# An antibody Fv against a Corynebacterium N-acetyltransferase family protein

The starting design is an antibody Fv that sits across helices and neighbouring strands of an N-acetyltransferase family protein from Corynebacterium. All structures and binding effects here are computed, not measured.

Target sequence: MDGGALLSATIDAAREAGKHVLVAAIEGSNEGSIALHKKYGFQRVGLLPQVGAKNGRWLDMMLMQVILTDGQPPARPRA

Starting design: VH: QVQLVESGGGVVQPGRSLRLSCAASGFTVSDYDMHWVRQAPGKGLEWVALINSEIGKKYYSDSVKGRFTISRDNSKNTLYLQLKSLRPDDTAVYYCVGILFLDGGGMTEHWGQGTLVTVSS VL: DIQMTQSPSSLSASIGDRVTITCRASRHIAKYVNWYQHKPGRAPKLLIYEASNLEAGVPSRFSGSGSGTDFTFTISSLQPEDFATYYCQQDDLYPYAFGGGTKVDIK

A model of the two together, with the target as the first chain:
């Protein structure tokens, strides 16, 4: 299963579960994953610099999100 | 062969409504982010609205929010823009645009040739 | 919403000249700027995506650079067919936005 199919399935599952938003945490140099998430409607919402380290290099975390509903907050159940 | 054909433009009075259509061939509109872009006479390009391919979420520029509605009919492979409460500064050529972001970066895009909307008393 | 400030609004240049157009975003948009060419009577044409990548079929005299908020578009040697209006456009955050455009006239 390629990365696009997995992301599409995750979005479908989140919509079926009634989720309003998905947030992805992506290593900041992972341009392929950032591009893939952009393709599926995610937008860059934050960068957390130097939150990790690997092989003597600092790693940034890119936060991307997609709003899955029309933007209205949850309503109280109606009688 | 990919083609986008806009229709429904015309001359209308301020305060009236108009519905633009964009018929697509050679690709499926639900696979693409579909957009409307306009250009007023003597002015630059302005992004008007979009509907995301994957989730169907709609976004609007501040200049049209609350007055325009983007929609698509997947069975007819057609994008729509409903223009309500039209003002003279909505006078423009309206372009339909299909955008597909590619895996690994980059994009493919297709533009129609535009349809003219003139809002005049 | 993100504003894209493009300069100059117009310029005149001779065939063979180097032309430079700049665009500034009102917030950090990483590399997510596109450059378009628009000729009267035609739909806009994408030239550069993601700040510096040349679209397929676009001549190598066109280039782009920049990151963050400041972006530059260059025509290295202006040709007669490059008479057009050029736009930057951001696709980092919905809604997308175009710069005000730069009209390039050839002397």
């Amino acid at each position: 299963m390629d990365g696009g199919a997995l992301l599409s399935a995750t979005i479908d599952a989140a919509r079926e579960a009634g989720k309003h938003v998905l947030v992805a945490a992506i290593e900041g140099s992972n341009e392929g994953s950032i591009a893939l998430h952009k393709k599926y409607g995610f937008q860059r919402v934050g960068l957390l610099p130097q939150v990790g380290a690997k092989n003597g290099r600092w790693l940034d975390m890119m936060l991307m999100q997609v709003i899955l509903t029309d933007g209205q907050p949850p309503a109280r159940p109606r009688a | 062969q990919v083609q986008l054909v806009e229709s429904g433009g015309g001359v209308v009075q301020p305060g009236r409504s108009l519905r633009l259509s964009c018929a697509a061939s050679g690709f499926t509109v639900s696979d693409y982010d579909m957009h409307w872009v306009r250009q007023a006479p003597g002015k630059g390009l302005e992004w008007v609205a979009l509907i995301n391919s994957e989730i169907g979420k709609k976004y609007y520029s501040d200049s049209v929010k609350g007055r325009f509605t983007i929609s698509r009919d997947n069975s007819k492979n057609t994008l729509y823009l409903q223009l309500k409460s039209l003002r003279p500064d909505d006078t423009a050529v309206y372009y339909c645009v299909g955008i597909l972001f590619l895996d690994g970066g980059g994009m493919t895009e297709h533009w129609g040739q535009g349809t003219l909307v003139t809002v005049s008393s | 919403d993100i504003q894209m400030t493009q300069s100059p609004s117009s310029l005149s240049a001779s065939i063979g000249d180097r032309v430079t157009i700049t665009c500034r975003a009102s917030r950090h948009i990483a590399k997510y700027v596109n450059w378009y060419q628009h000729k009267p009577g035609r739909a806009p044409k994408l030239l550069i995506y993601e700040a510096s990548n040349l679209e397929a079929g676009v001549p190598s005299r066109f280039s782009g650079s920049g990151s963050g908020t400041d972006f530059t578009f260059t025509i290295s040697s202006l040709q007669p067919e490059d008479f057009a209006t050029y736009y930057c456009q951001q696709d980092d955050l919905y809604p997308y936005a175009f710069g005000g455009g730069t009209k390039v006239d050839i002397k």

Numbering runs sequentially along each chain and follows no antibody scheme. Binder residues are marked VH or VL, and unmarked residues belong to the target.

In CDR-H2, VH Glu54 rests on Tyr40, VH Ile55 lies against Arg15 and Leu68, and VH Lys57 reaches Ile67 and Thr69. VH Phe101 covers the helical residues Lys38 and Lys39, which form salt bridges with VL Asp91 and VH Asp103, respectively. On a nearby strand, VL Leu93 and VL Tyr94 meet Gln43, while VL Asp92 pairs with Arg44.

## The CDR loops around the Lys38–Tyr40 helix

The first mutant is VH Glu54→Gly/VL Ile29→Asp. The glutamate leans on Tyr40, and the isoleucine, in CDR-L1, only grazes Arg44. It ranks lower than the starting design and has no reliably modelled binding position. Glycine may give up useful packing, or aspartate may unsettle a hydrophobic site in its loop, but the two effects cannot be separated.

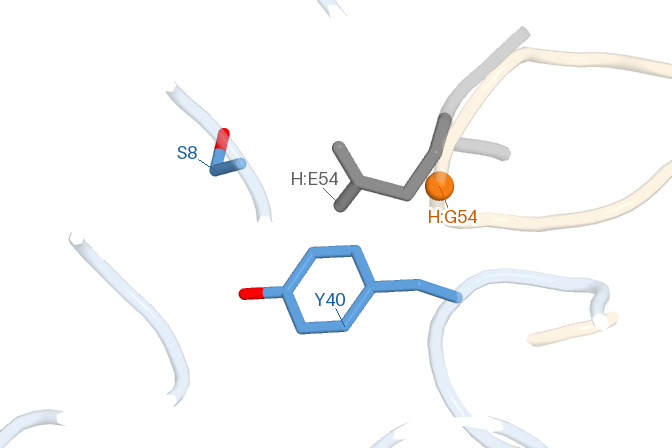
VH Glu54→Gly near Ser8 and Tyr40, with the old side chain gray, the new one orange and target residues blue. Throughout, dashed lines are the polar contacts of just the one model drawn; a bond that most other predictions lack is treated as absent in the text.

VH Phe101→Ile/VH Gly104→Ser alters CDR-H3, where the ring lies over Lys38 and Lys39 and the glycine brushes Ala35. The mutant ranks about level with the start. Isoleucine only skims Ala35, serine finds no lasting partner, and VL Asp91 loses its salt bridge. Gains in CDR-H2 may compensate: VH Asn52 hydrogen-bonds to the Lys39 backbone, and VH Glu54 settles against that lysine.

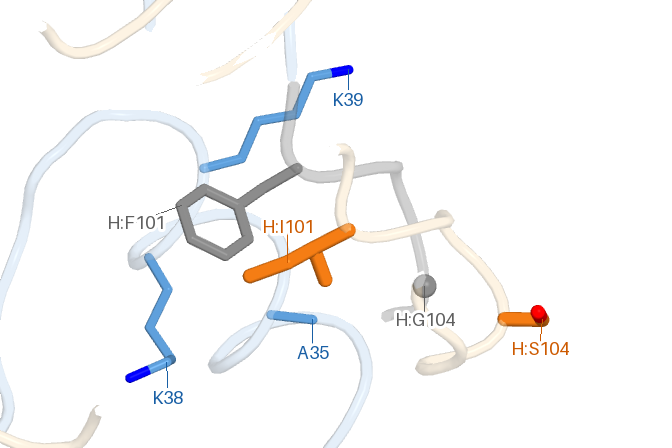
VH Phe101→Ile/VH Gly104→Ser with Ala35, Lys38 and Lys39.

In CDR-L3, VL Asp91→Arg reverses the charge of a residue that holds Lys38 through both a salt bridge and a backbone hydrogen bond. Predicted binding hardly changes. Arginine keeps the backbone bond, VL Asp92 packs against Arg44, and the same CDR-H2 contacts with Lys39 appear, although VH Phe101 leaves Lys38. The salt bridge to Lys38 seems dispensable.

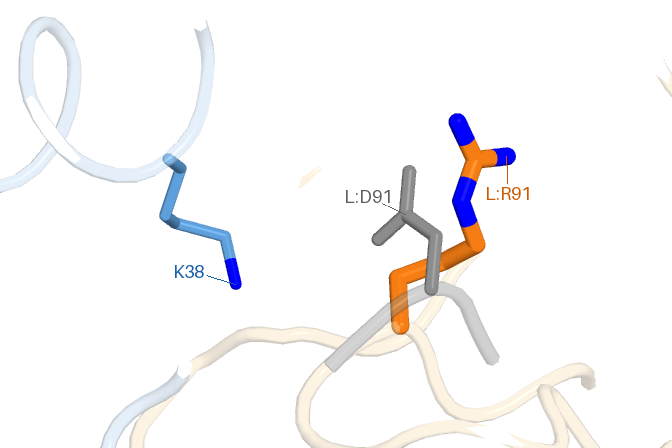
VL Asp91→Arg beside Lys38.

VH Ile55→Met puts a longer, flexible side chain where a branched one meets Arg15 and Leu68. The modelled interface deteriorates, and the Fv can no longer be placed with confidence. The compact shape of isoleucine may matter more than hydrophobicity alone.

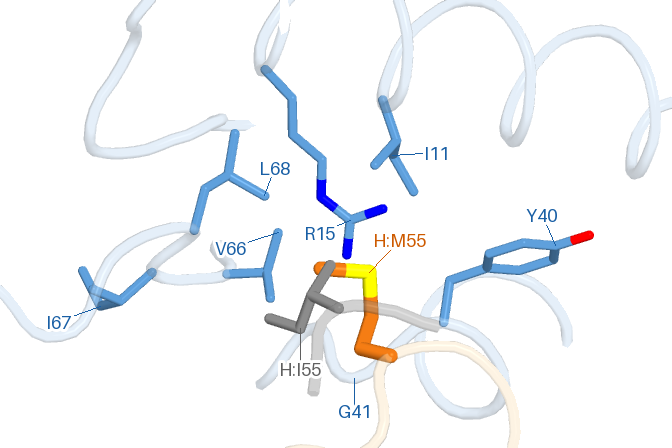
VH Ile55→Met among target residues including Ile11, Arg15, Val66 and Leu68.

In VH Lys57→Tyr/VL Ala30→Asn, the original lysine lies along Ile67 and hydrogen-bonds to the Thr69 backbone, while the alanine just reaches Arg44. The pair is expected to hurt. No dependable model of the complex emerges. Tyrosine may be unable to reproduce the lysine's bond, though the VL replacement could also be responsible.

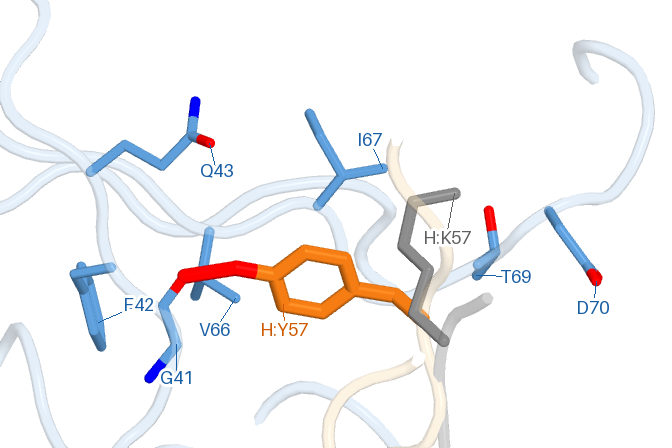
VH Lys57→Tyr with nearby target residues, including Ile67, Thr69 and Asp70.

VH Asp103→Leu exchanges the acidic partner of Lys39 for a hydrophobic residue of similar size. This mutant ranks below the start, and its placement is uncertain. Leucine cannot pair with the lysine's charge, which suggests that this salt bridge helps position CDR-H3.

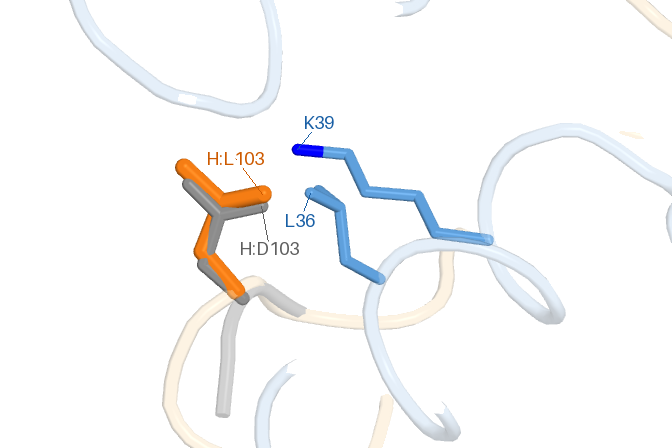
VH Asp103→Leu, laid onto the earlier design's pose, with Leu36 and Lys39.

VL Tyr94→Trp enlarges the ring that rests on Gln43. The ranking stays much the same. Tryptophan makes only glancing contact, VH Phe101 leaves Lys39, and VL Asp91 loses its salt bridge. These losses may be offset by the CDR-H2 contacts with Lys39 and a new hydrogen bond from VL Arg27 to the Arg44 backbone. The starting Fv remains the best design so far.

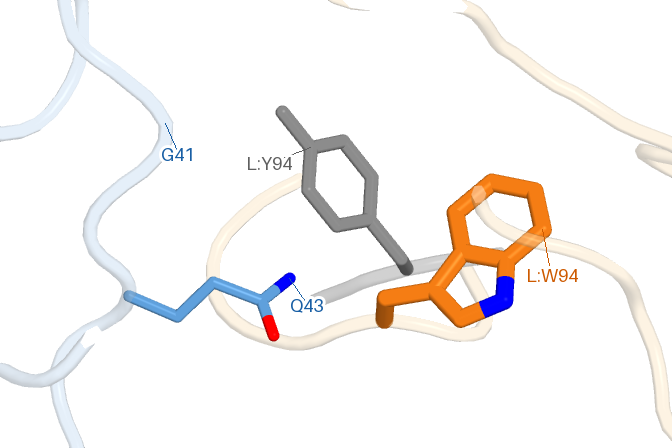
VL Tyr94→Trp beside Gly41 and Gln43.

## VH and the end of the helix

VH Glu54→Lys reverses the charge of the residue lying on Tyr40. The replacement is expected to help and is carried forward. Lysine packs against both Lys39 and Tyr40, VH Ile55 also reaches Tyr40, and VH Asn52 and VH Lys57 bond to the backbones of Lys39 and Ile67, respectively. Lys38 loses its salt bridge and its contact with VH Phe101. The long hydrocarbon stem of lysine may suit this surface, but some of these shifts also occur in neutral mutants, so the contacts explain the gain only partly.

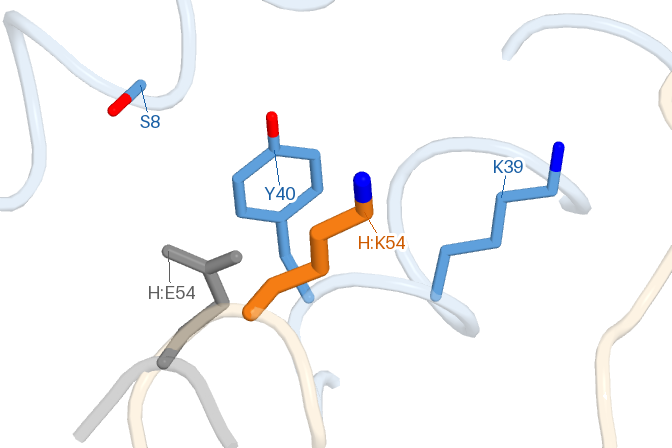
VH Glu54→Lys with Ser8, Lys39 and Tyr40.

On that background, VH Asn52→His replaces the amide that hydrogen-bonds to the Lys39 backbone. The modelled interface improves, making this the best design so far. Histidine bonds to the backbones of both Lys39 and Gly41 and lays its ring against Tyr40 and Gly41. Lys38 regains its lost contacts and VH Ile55 moves from Tyr40 to Val66, while VH Lys54 and VH Lys57 lose some packing. A flat polar ring probably suits the end of the helix, where backbone groups are free to bond and Gly41 leaves room for a close approach.

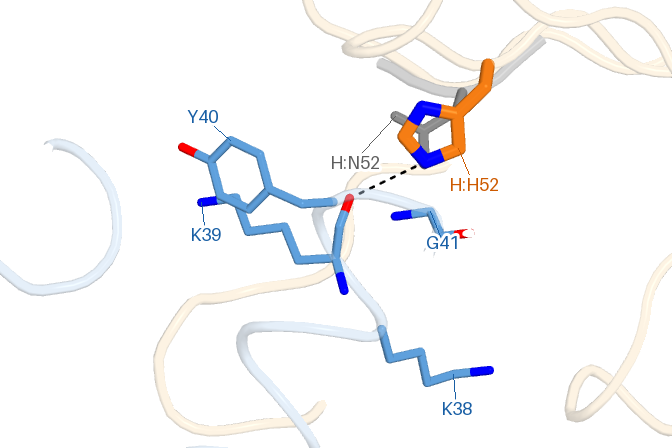
VH Asn52→His beside Lys38, Lys39, Tyr40 and Gly41.

VH Ile99→Thr puts a smaller, polar residue at a CDR-H3 position with no persistent target contact. It ranks alongside the best design so far and is not kept. Threonine does not engage the target either, which probably explains the tie, although VH Ile55 slips off Val66.

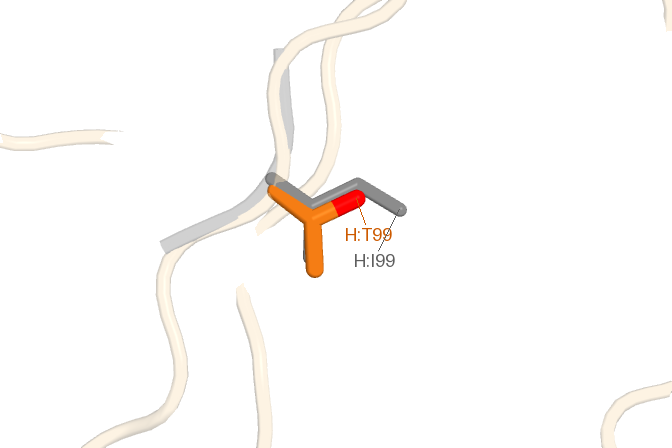
VH Ile99→Thr, with no target residue close enough to draw.

## The edges at Arg15 and Gln43

VH Gly56→Tyr/VL Leu93→His changes a glycine that grazes Arg15 and a leucine that rests on Gln43. The mutant ranks higher, and both replacements are carried forward. Tyrosine still only grazes Arg15, histidine lightly touches Gln43 and Arg44, and VH Ile55 loses a backbone hydrogen bond to Arg15. These contacts do not explain the gain, and this mutant alone cannot assign it to either replacement.

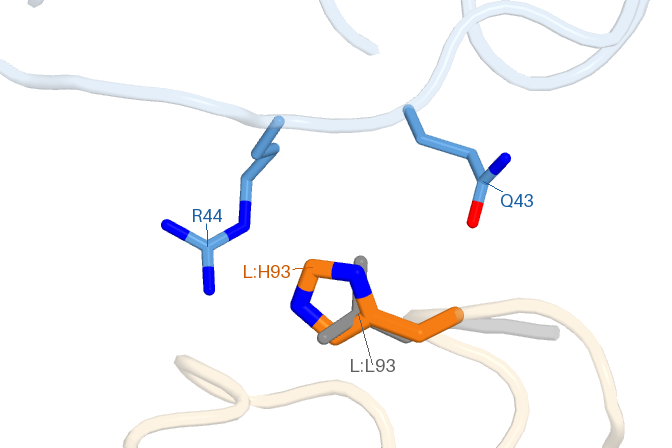
VL Leu93→His with Gln43 and Arg44.

VH Ile99→Thr/VL His93→Leu combines the threonine, at a site without steady contact, with a reversal of the histidine that skims Gln43 and Arg44. Little change in binding is expected, and neither replacement is kept. Leucine again rests on Gln43, and threonine stays unengaged. Since the threonine is also neutral alone, VL position 93 appears to accept either residue, pointing indirectly to VH Tyr56 as the source of the preceding gain.

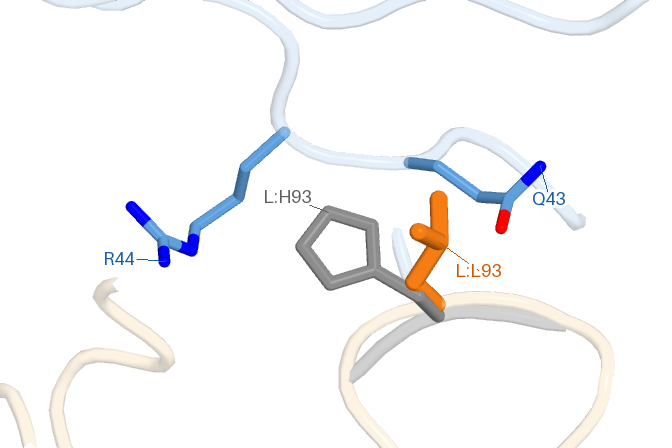
VL His93→Leu with Gln43 and Arg44.

## Side chains along CDR-H2 and CDR-H3

VH Ile55→Met now acts on a design in which the isoleucine sits against Ile11 and Val66. It ranks lower than the best design so far. Methionine keeps both partners and adds packing with Tyr40 and a backbone hydrogen bond to Arg15, so lost contacts are not the cause. Its poorer ranking on both backgrounds suggests that a rigid, β-branched side chain fits this site better.

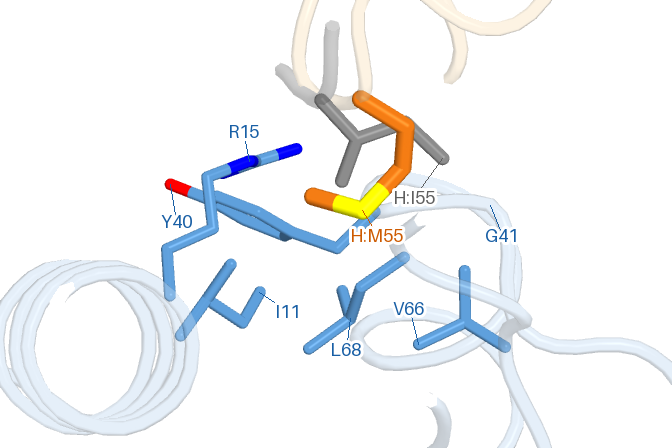
VH Ile55→Met among target residues including Ile11, Arg15, Tyr40 and Val66.

VH Thr108→Ile removes a hydroxyl from a CDR-H3 position that has no stable target partner. The modelled interface is about as good as before, and threonine stays. Although VH Ile55 regains its backbone bond to Arg15, the new isoleucine finds no partner, probably the reason it matters so little.

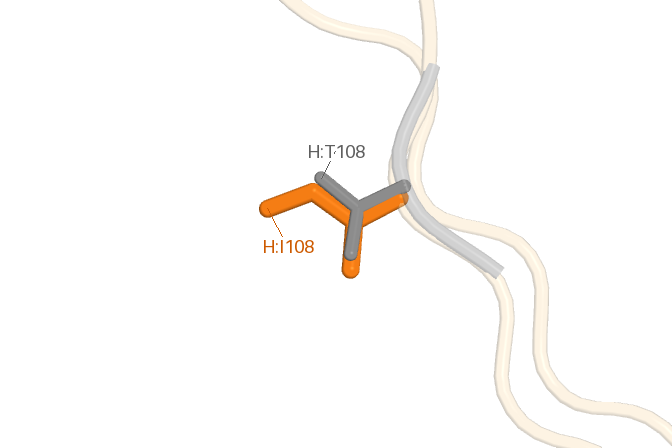
VH Thr108→Ile, with no target residue near enough to show.

With VH Phe101→Leu, an aliphatic side chain takes the place of the ring covering Lys38 and Lys39. The mutant holds about the same rank and is not adopted. Leucine covers both lysines, while VH Ile55 gains packing with Gly41 and VL His93 with Gln43. Together with the earlier isoleucine mutant, this suggests that the position does not need an aromatic ring.

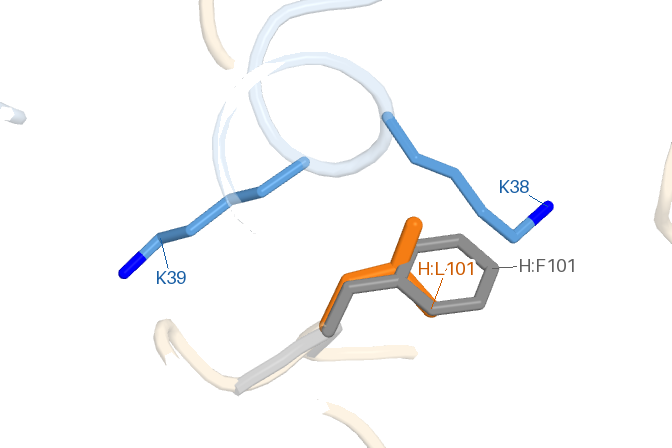
VH Phe101→Leu beside Lys38 and Lys39.

VH Tyr56→Gln trades the ring that brushes Arg15 for a flexible amide. The predicted effect is neutral, so tyrosine remains. Glutamine touches Arg15 just as lightly, and the backbone bond from VH Ile55 to Arg15 returns. Any benefit at this position may come from replacing glycine and thereby restraining the loop, which either side chain could do.

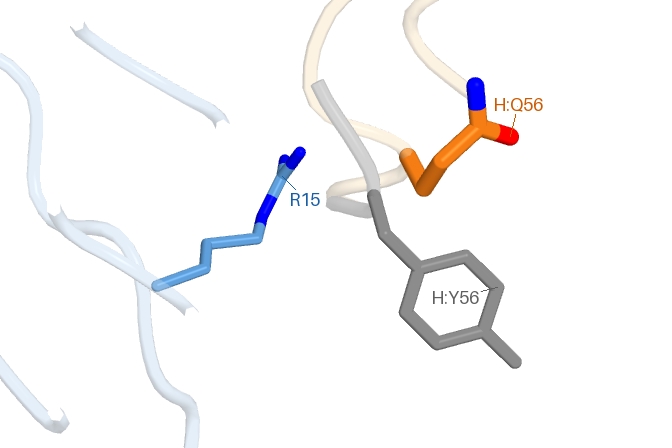
VH Tyr56→Gln near Arg15.

VH His52→Asn restores the original amide in place of the ring that bonds to the Lys39 and Gly41 backbones and lies against Tyr40 and Gly41. The modelled interface deteriorates sharply. Asparagine retains only a faint contact with Gly41, and a regained bond between VH Ile55 and Arg15 does not make up the loss. This supports the inference that histidine anchors CDR-H2 by combining hydrogen bonds with packing.

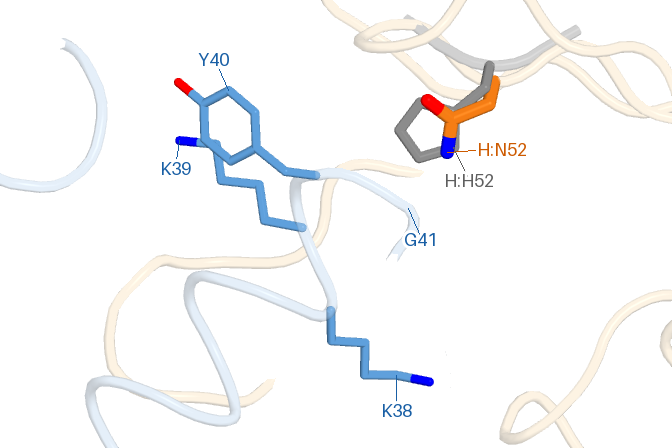
VH His52→Asn beside Lys38, Lys39, Tyr40 and Gly41.

## The whole interface

The best design overall carries VH Asn52→His/VH Glu54→Lys/VH Gly56→Tyr/VL Leu93→His. It ranks far higher than the start, and its interface is predicted with moderate confidence.

Final design: VH: QVQLVESGGGVVQPGRSLRLSCAASGFTVSDYDMHWVRQAPGKGLEWVALIHSKIYKKYYSDSVKGRFTISRDNSKNTLYLQLKSLRPDDTAVYYCVGILFLDGGGMTEHWGQGTLVTVSS VL: DIQMTQSPSSLSASIGDRVTITCRASRHIAKYVNWYQHKPGRAPKLLIYEASNLEAGVPSRFSGSGSGTDFTFTISSLQPEDFATYYCQQDDHYPYAFGGGTKVDIK

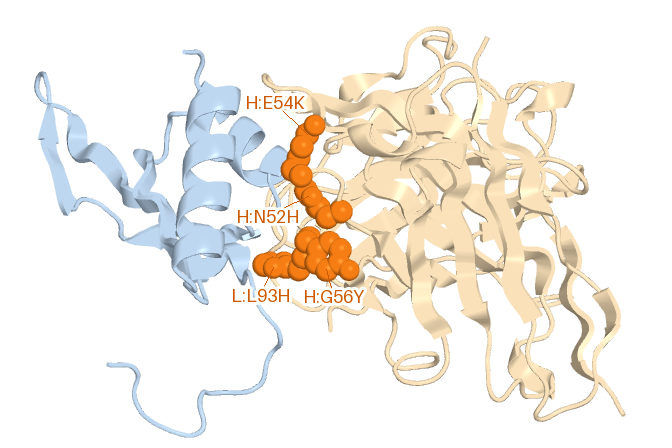
The whole final complex, with the target pale blue, the binder pale orange and side chains that differ from the start as orange spheres.

The predictions favor a binder that fits CDR-H2 around the end of the target helix, from Lys39 to Gly41. The clearest preference is for histidine at VH 52, where it both packs and bonds to the backbone. Beside it, the models favor lysine at VH 54 along Lys39 and Tyr40, a branched isoleucine at VH 55 against Ile11 and Val66, and probably tyrosine or glutamine over glycine at VH 56. They also support keeping aspartate at VH 103 opposite Lys39 and, less certainly, lysine at VH 57 for the Thr69 backbone.

VH 101 covers the two target lysines with either phenylalanine or leucine. VL Tyr32 and VL Asp92 complete the interface at Lys38 and Arg44 but are untested, while VL 91, 93 and 94 and VH 99 and 108 tolerate the replacements tried. The predictions argue against asparagine at VH 52, methionine at VH 55 and leucine at VH 103. VH Glu54→Gly/VL Ile29→Asp and VH Lys57→Tyr/VL Ala30→Asn are also disfavored, though each is judged only as a pair.